The target, a UPF0033 domain-containing protein from Sulfolobales: MQVLDLTTEECPIPFMKSFATLIKMKNGEQLEVITSDPKCYDMLLEGAKTLQQKVLDSYKKEGKYYVIFERVENRAEKIESTC

The starting design, a 94-residue minibinder: ARRQEIEEFLRRYQKAIEAFKEEFDDYFEEIEEEIRRRRRRRRREEEEEEEEEEEEEEEEEEFQKQLKQALKIFLKLLKIIDRHFLKMMKKISQ

Backbone model:
């Protein structure tokens, strides 16, 4: 599982970095994102819904917001391997 | 006074858009490079026999499909970013 601690970044930077990272990951790989901005937390959840990515968990702990994604490749995104 | 607030808003918006573009430029470049590698391999095999223009056409269609999907992702995320900045703009105008 890859972890992005983006608690020092201003919104919407955590949103942008998270999804740019997530879309490059392979199907089933997991990404944990940590932000200190509730607006960015909301954007992370909205982005996952928009891109139909899986949110395995989302919670607030000690003033920080955690979102755990799982990369889901759509059939339209997938290219059959020629291996 | 208000000028400073507007300048800070524009700075944050520009920084965000530049960062977003940079992150997705990498993604777009990876798609293009993968297709170029497949074309180079196919051309080397072409020396052994007359190779198929249909395979090149199919590869181009797949490349365009991947680019369209990447652009679709980019535009969906951009819409969310723009909505965020629109909310900030409304606060400044009040």
């Amino acid at each position: 599982m890859q972890v992005l601690d983006l608690t020092t970044e201003e919104c919407p930077i955590p949103f942008m970095k998270s999804f740019a990272t997530l879309i490059k990951m392979k199907n089933g790989e997991q990404l944990e994102v940590i932000t200190s901005d509730p607006k960015c937390y909301d954007m992370l959840l909205e982005g996952a819904k928009t891109l139909q990515q899986k949110v395995l968990d989302s919670y607030k702990k000690e003033g920080k917001y955690y979102v755990i994604f799982e990369r889901v490749e759509n059939r339209a995104e997938k290219i059959e391997s020629t291996c | 006074a208000r000028r400073q607030e507007i300048e800070e808003f524009l700075r944050r918006y520009q920084k965000a858009i530049e960062a977003f573009k940079e992150e997705f430029d990498d993604y777009f470049e990876e798609i293009e490079e993968e297709i170029r590698r497949r074309r180079r391999r196919r051309r080397r095999e072409e020396e052994e026999e007359e190779e198929e223009e249909e395979e090149e056409e199919e590869e181009e269609e797949e490349f365009q499909k991947q680019l369209k999907q990447a652009l679709k992702i980019f535009l969906k995320l951009l819409k969310i970013i723009d909505r965020h900045f629109l909310k900030m703009m409304k606060k400044i105008s009040q």

The binder laid two helices across a largely helical site. On the target, Pro12, Phe15, Met16, Phe19, Ile23, Met43 and Leu51 formed a nonpolar surface, bordered by the charged Glu10, Lys24, Lys39 and Glu46. All structures and outcomes here were computed, and none was confirmed by experiment.

The first mutant of the binder carried Lys65→Ile, Gln66→Ala, Arg83→Asn and His84→Ala. Arg83 had formed a salt bridge with target Glu46, and His84 had rested against target Cys11, Pro12 and Met43; the other two had no steady contact. It was predicted to bind worse. Asn83 lost the bridge and Ala84 kept only Met43, suggesting that the shorter side chains could not reach their partners.

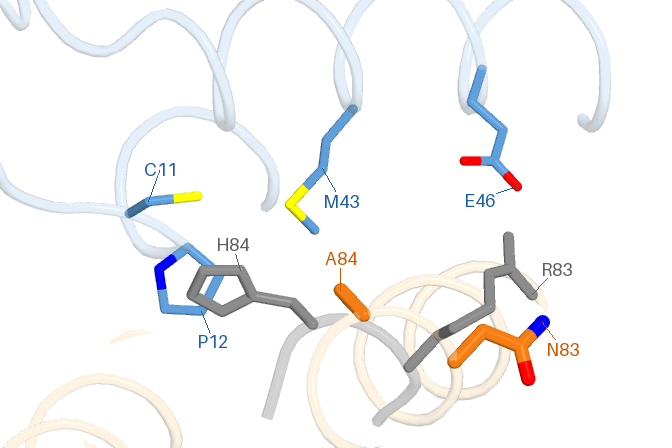
His84→Ala and Arg83→Asn near target Cys11, Pro12, Met43 and Glu46, with old side chains gray, new ones orange and target residues blue. These views use one predicted model apiece and draw its polar contacts as dashes; the text counts only contacts that most of the models share.

Again from the starting design came Arg12→Asn, Tyr27→Phe, Lys76→Tyr and Arg83→Trp. The arginines had paired with target Glu10 and Glu46, Tyr27 had lain against target Ile23 and Lys24, and Lys76 against target Thr50 and Leu51. Predicted binding was far worse. No reliable complex emerged, perhaps because both salt bridges were removed together.

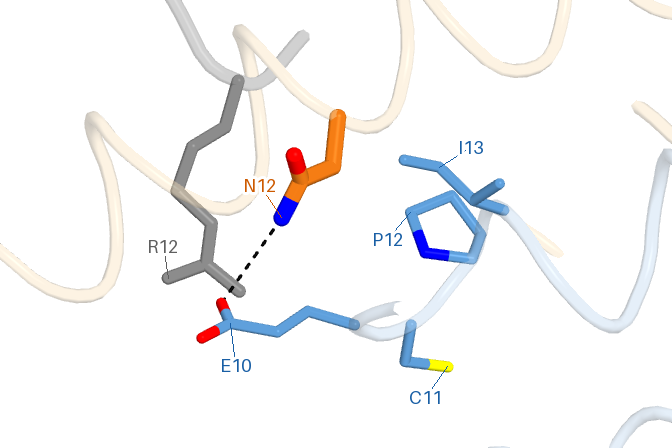
Arg12→Asn beside target Glu10, Cys11, Pro12 and Ile13.

Another mutant combined Glu30→Leu, Glu47→Gln, Lys65→Gln and His84→Phe. Only His84 had steadily touched the target, at Cys11, Pro12 and Met43. This one was predicted to bind better and became the current lead. Phe84 kept those partners, Leu30 reached target Lys24, and neither glutamine made lasting contact. A nonpolar ring probably suited the pocket better than histidine, though leucine against the lysine's hydrocarbon stem may also have contributed.

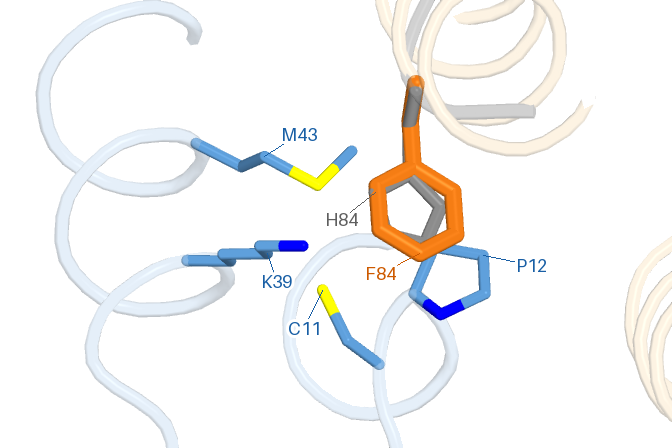
His84→Phe among target Cys11, Pro12, Lys39 and Met43.

Arg12→Gln, Glu62→Asp and Leu77→Glu followed. Arg12 had bridged to target Glu10 and hydrogen-bonded to the backbone of target Cys11, Glu62 had been free, and Leu77 had nestled among target Phe15, Phe19 and Leu51. The mutant was predicted to bind far worse. Its placement was uncertain, but burying a carboxylate among those oily residues would be costly.

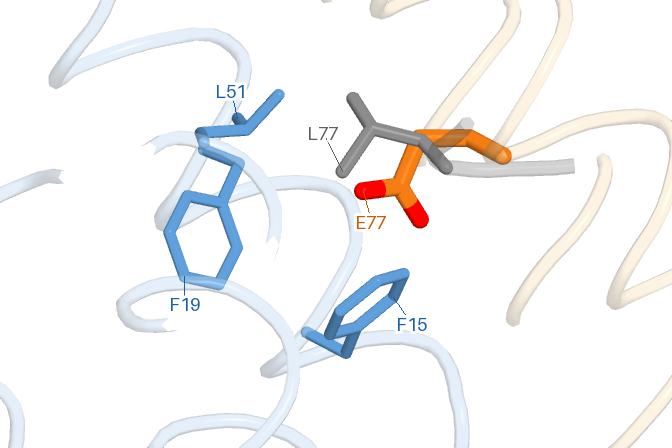
Leu77→Glu, overlaid on the earlier pose, with target Phe15, Phe19 and Leu51.

Arg12→Pro, Ala16→Phe, Glu23→Val and Ile80→His were tried together. Besides Arg12's polar links, these affected Ala16's contact with target Pro12, Glu23's with target Ala20, and Ile80's with target Phe15, Met43, Glu46 and Thr50. The prediction was for far worse binding, without a dependable pose. Proline could have disrupted the helix, and either new ring could have crowded the interface.

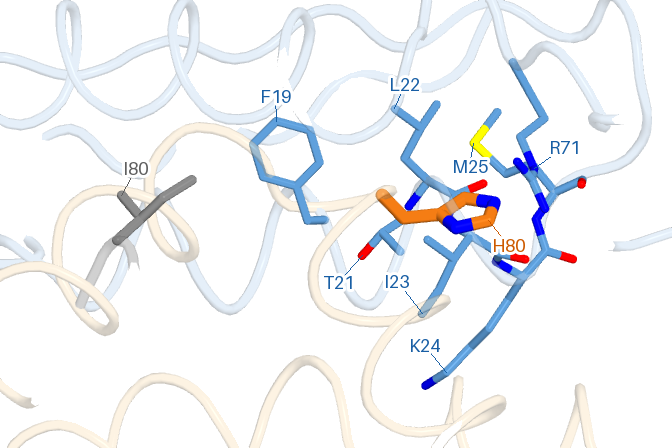
Ile80→His, overlaid on the earlier pose, with target residues including Phe19, Ile23 and Lys24.

The next edits were Arg12→Val, Glu23→Trp and Lys91→Asp. Arg12 had held target Glu10 and Cys11, Glu23 had touched target Ala20, and Lys91 had sat near the like charge of target Lys39. This mutant was predicted to bind worse. Asp91 removed the repulsion and Trp23 added target Ile23, but Val12 only grazed target Cys11 and Pro12. Binder Lys15 picked up the bridge to Glu10, while binder Tyr27 lost Ile23 and binder Gln69 lost target Glu77. The losses apparently outweighed the gains.

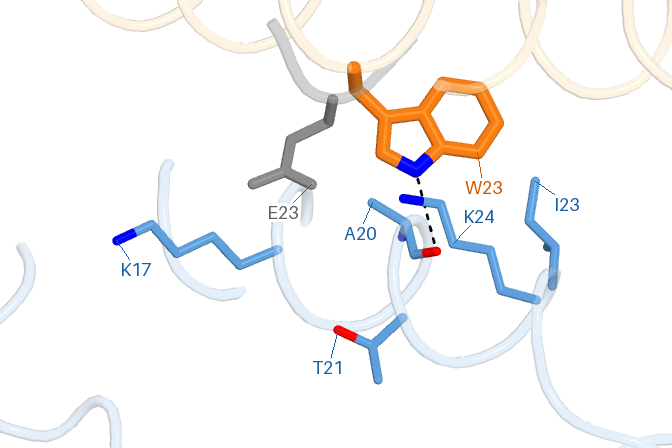
Glu23→Trp near target Lys17, Ala20, Ile23 and Lys24.

In Arg38→Ala, Leu77→Val, Ile80→Met and Lys87→Gln, two residues without steady contacts changed alongside Leu77 and Ile80, which both pressed on target Phe15. Binding was predicted to be far worse, and the binder found no convincing position. Even these nonpolar swaps may have spoiled a close fit, valine being shorter than leucine and methionine more flexible than isoleucine.

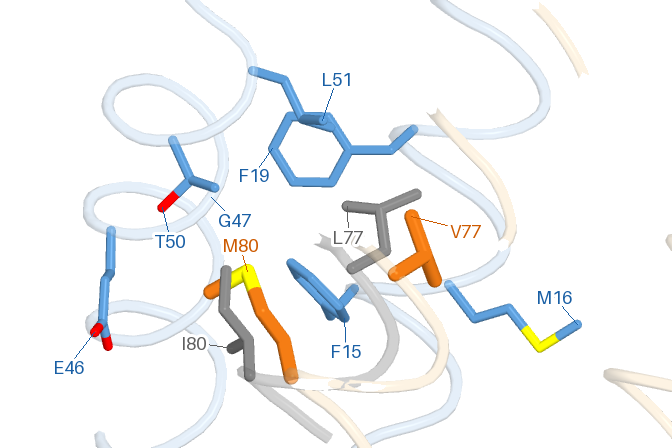
Ile80→Met and Leu77→Val near target Phe15, Phe19, Thr50 and Leu51.

Phe20→Leu, Gln69→Thr, Ile80→Ser and Arg83→Gly altered residues that had met target Met16, Glu77, the Phe15 patch and Glu46, respectively. The result was predicted to bind far worse. With no trustworthy pose the cause stayed open, but every edit shrank a contacting side chain, and glycine also tends to destabilize helices.

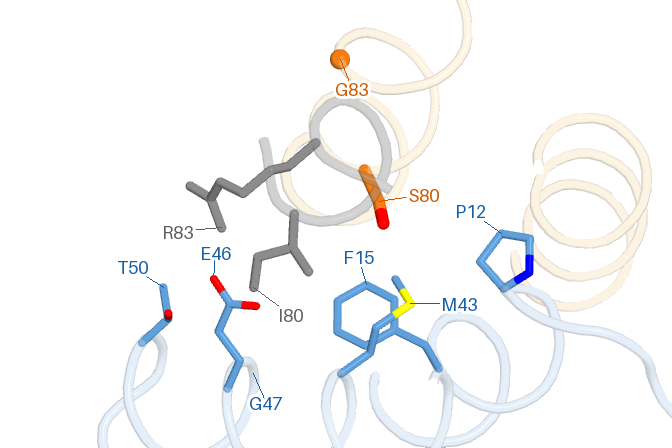
Ile80→Ser and Arg83→Gly, overlaid on the earlier pose, near target Phe15, Met43 and Glu46.

Then came Arg11→Phe, Tyr27→Trp and Arg83→Tyr. The arginines had bridged to target Glu10 and Glu46, and Tyr27 had covered target Ile23 and Lys24. Worse binding was predicted. Neither Phe11 nor Tyr83 held a contact, and Trp27 retained only Lys24. The binder shifted, gaining contacts elsewhere but pulling its Phe84 off target Cys11 and Pro12. Aromatic rings seemed poor substitutes for those charge pairs.

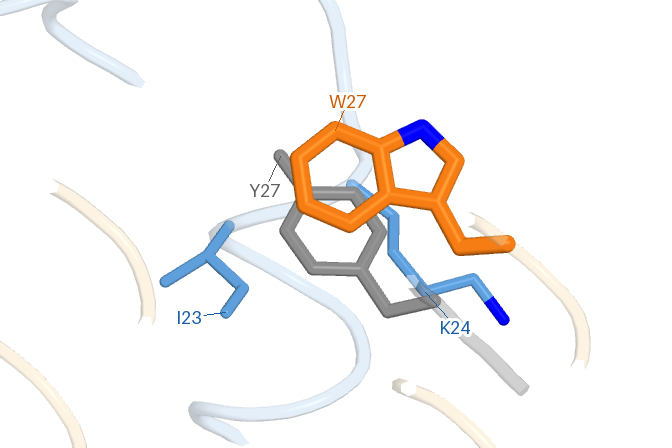
Tyr27→Trp with target Ile23 and Lys24, the old binder overlaid on the new pose.

Arg38→Tyr, Glu62→Asp and Ile80→Leu changed just one residue with steady contacts, Ile80, which lay on target Phe15, Met43, Glu46 and Thr50. The mutant was predicted to bind far worse and could not be placed with confidence. Leucine differs from isoleucine only in branching, so shape may matter at position 80, although the companion edits could not be excluded.

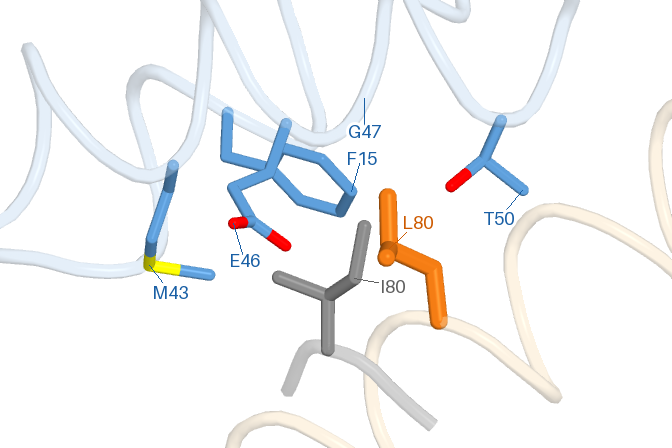
Ile80→Leu among target Phe15, Met43, Glu46 and Thr50.

A further mutant bore Glu23→Phe, Gln66→His, Lys76→Thr and Phe84→Gly. Gln66 had been free, while Glu23 had touched target Ala20, Lys76 target Thr50 and Leu51, and Phe84 the target pocket at Cys11, Pro12 and Met43. It was predicted to bind far worse, with no settled arrangement. Emptying that pocket was a plausible cause, consistent with the earlier alanine mutant.

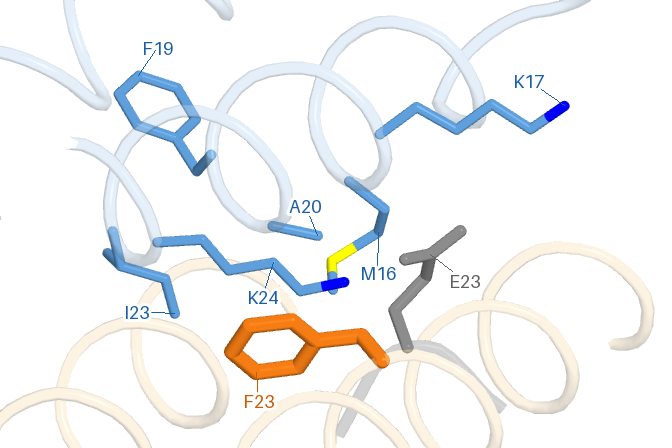
Glu23→Phe near target Met16, Ala20, Ile23 and Lys24.

Arg12→His, Gln66→Glu and Lys76→His replaced the partner of target Glu10 and Cys11, an unengaged glutamine, and the lysine on target Thr50 and Leu51. Predicted binding was about the same, so the current lead stayed. His12 lay against Glu10 and hydrogen-bonded to both it and the Cys11 backbone, while His76 kept only Thr50. The salt bridge at position 12 therefore looked replaceable.

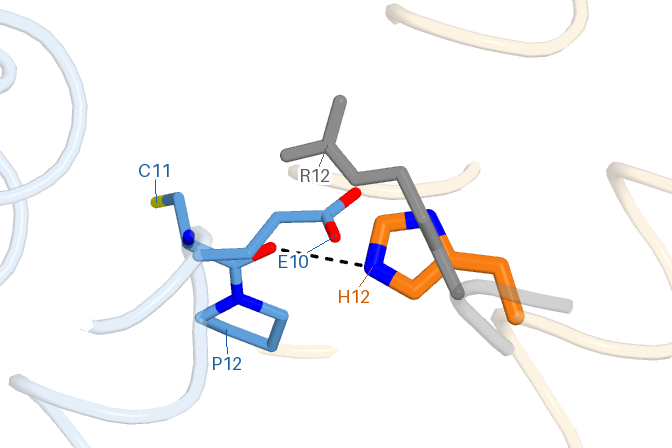
Arg12→His beside target Glu10, Cys11 and Pro12.

Glu8→Asp, Asp26→Ser, Gln66→Ser and Gln69→Phe came next. Glu8 had sat near the like-charged target Glu10, Asp26 had brushed target Lys24, Gln66 had been free, and Gln69 had touched target Glu77. The mutant was predicted to bind about as well and was not kept. Asp8 preserved the repulsion, Ser26 hydrogen-bonded to Lys24, and Phe69 added target Ala76. These peripheral gains may have counted for little.

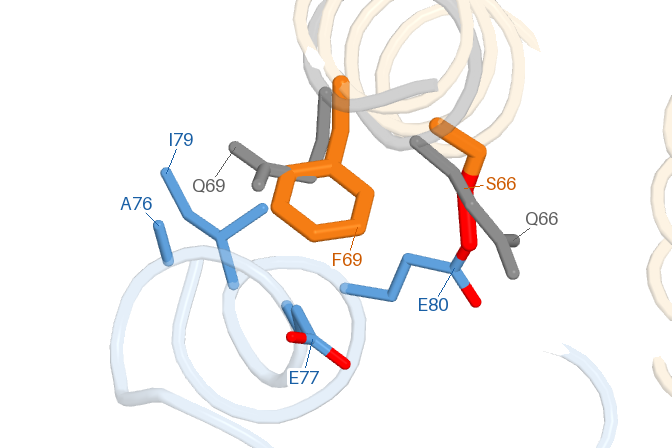
Gln69→Phe and Gln66→Ser near target Ala76, Glu77, Ile79 and Glu80.

Glu7→Arg, Ala16→Val, Ala19→Met and Leu30→Met all fell in the first helix. Glu7 had been free, Ala16 had touched target Pro12, Ala19 had scarcely reached target Ile13 and Met16, and Leu30 had met target Lys24. Better binding was predicted, making this the current lead. Met19 now packed against Ile13 and Met16, Val16 and Met30 kept their predecessors' partners, and Arg7 stayed clear. The backbone of binder Glu23 also gained a hydrogen bond to Lys24. Fuller coverage of nonpolar surface probably helped, though no edit was tested alone.

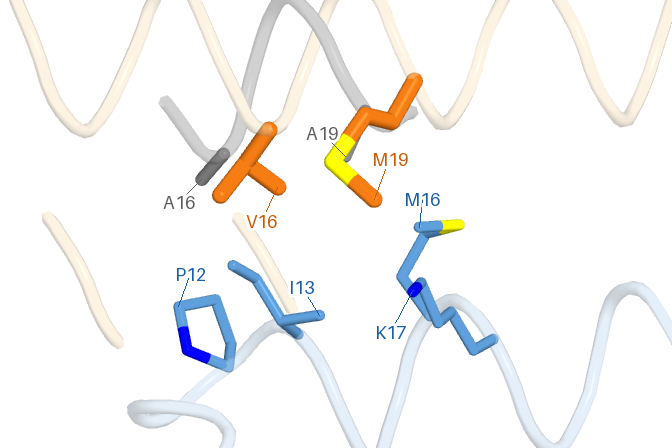
Ala16→Val and Ala19→Met against target Pro12, Ile13, Met16 and Lys17.

That design received Lys15→Glu, Tyr27→Arg, Met30→Leu and Arg83→Val. Lys15 had skimmed target Ile13, Tyr27 had covered target Ile23 and Lys24, Met30 had touched Lys24, and Arg83 had paired with target Glu46. The mutant was predicted to bind far worse. Arg27 only just reached Ile23, the other new residues had no steady contact, and binder Asp26 lost its salt bridge to Lys24. Placing a positive charge near that lysine may have compounded the loss of the Glu46 pair.

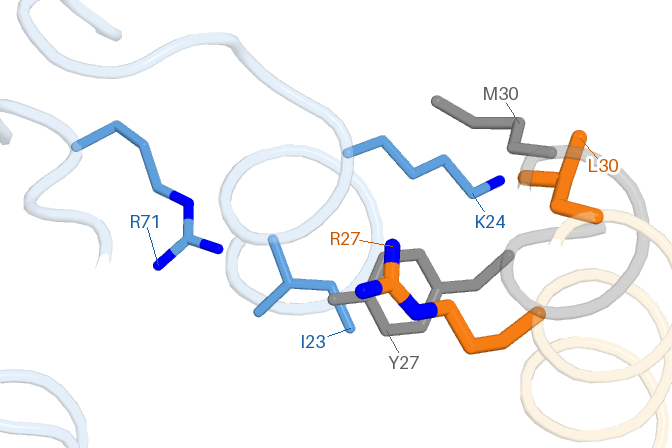
Tyr27→Arg and Met30→Leu near target Ile23, Lys24 and Arg71.

Glu8→Ala, Arg12→Phe, Lys72→Glu and Ile80→Met were then combined. Glu8 and Lys72 had lacked steady partners, Arg12 had held target Glu10 and Cys11, and Ile80 had rested on target Phe15, Glu46 and Thr50. Predicted binding fell to far worse, with no credible pose. Met80 had appeared in such a mutant before, making it a suspect.

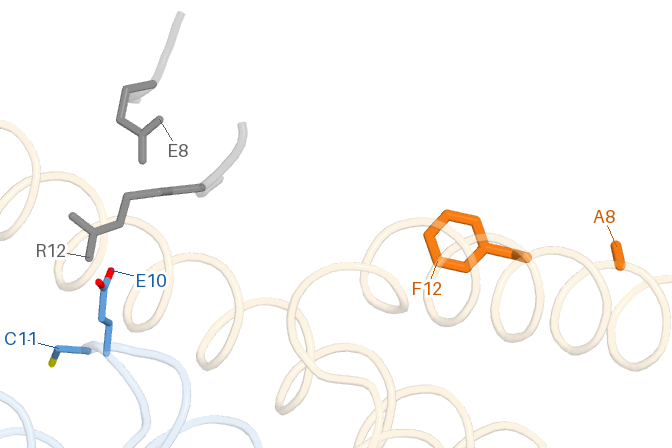
Arg12→Phe and Glu8→Ala, overlaid on the earlier pose, beside target Glu10 and Cys11.

Arg12→Leu, Asp26→Tyr, Lys72→Gln and Ile80→Gln involved three of the same positions, plus the aspartate bridged to target Lys24. This mutant too was predicted to bind far worse. No well-defined complex formed, possibly because two salt bridges were removed while a polar amide was set against target Phe15.

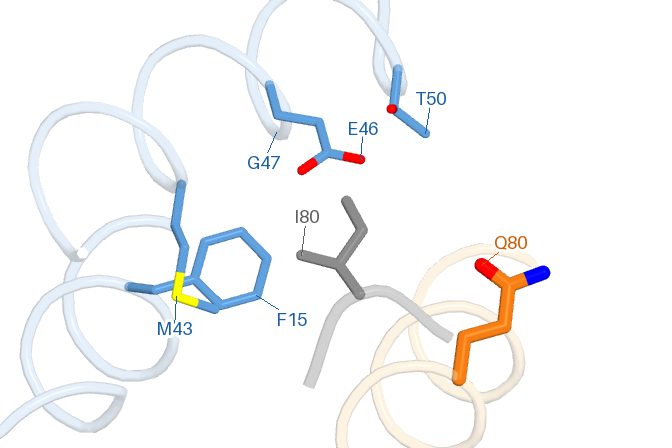
Ile80→Gln, overlaid on the earlier pose, among target Phe15, Met43, Glu46 and Thr50.

Another mutant joined Arg12→Phe, Glu61→Ile and Met88→Glu. Only Arg12 had held steady contacts, with target Glu10 and Cys11. It was predicted to bind better and became the current lead. Phe12 spread across target Glu10, Cys11, Pro12 and Ile13, Glu88 formed a salt bridge with target Lys39, and Ile61 stayed unengaged. Either the broad ring contact or the new charge pair could explain the gain. The earlier Phe12 mutant had thus probably suffered from its other edits.

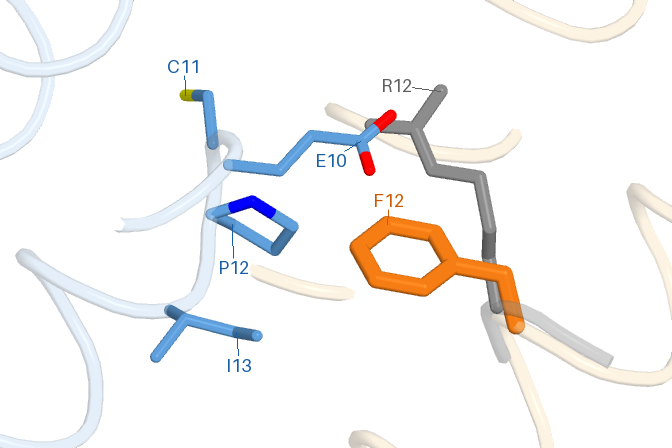
Arg12→Phe against target Glu10, Cys11, Pro12 and Ile13.

This design was the best overall, predicted to bind far better than the start and with a confidently modelled interface. Its sequence: ARRQEIREFLRFYQKVIEMFKEEFDDYFEMIEEEIRRRRRRRRREEQEEEEEEEEEEEEEIEFQQQLKQALKIFLKLLKIIDRFFLKEMKKISQ

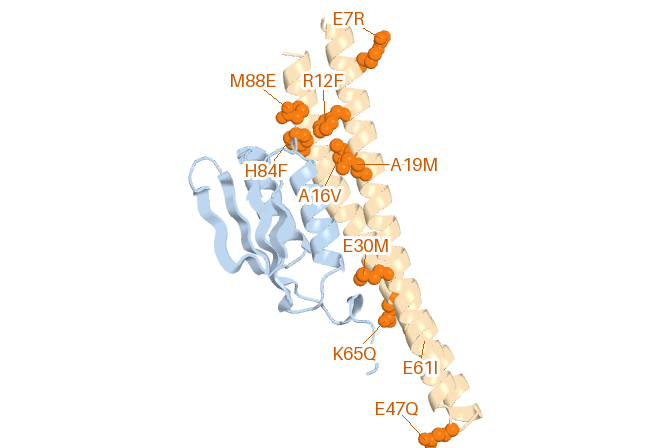
The whole final complex, with the target pale blue, the binder pale orange and side chains that differ from the start as orange spheres.

The predictions favored a closely fitted nonpolar core, with binder Leu77 and Ile80 over target Phe15 and its neighbors. Every mutant that changed either lost a reliable pose, even with similar side chains, although other edits always came along. Around this core, they favored phenylalanine at binder position 84 against target Cys11, Pro12 and Met43, Val16 and Met19 over target Pro12, Ile13 and Met16, and Tyr27 and Met30 along target Ile23 and Lys24. Position 12 fared well with a side chain able to engage the target's Glu10 loop, whether arginine, histidine or, in the best design, phenylalanine.

At the rim, the predictions favored opposite charges: binder Arg83 for target Glu46, Asp26 for target Lys24, and Glu88 for target Lys39. They argued against charged or polar residues in the core, small residues at position 84, and giving up Arg83 or Tyr27.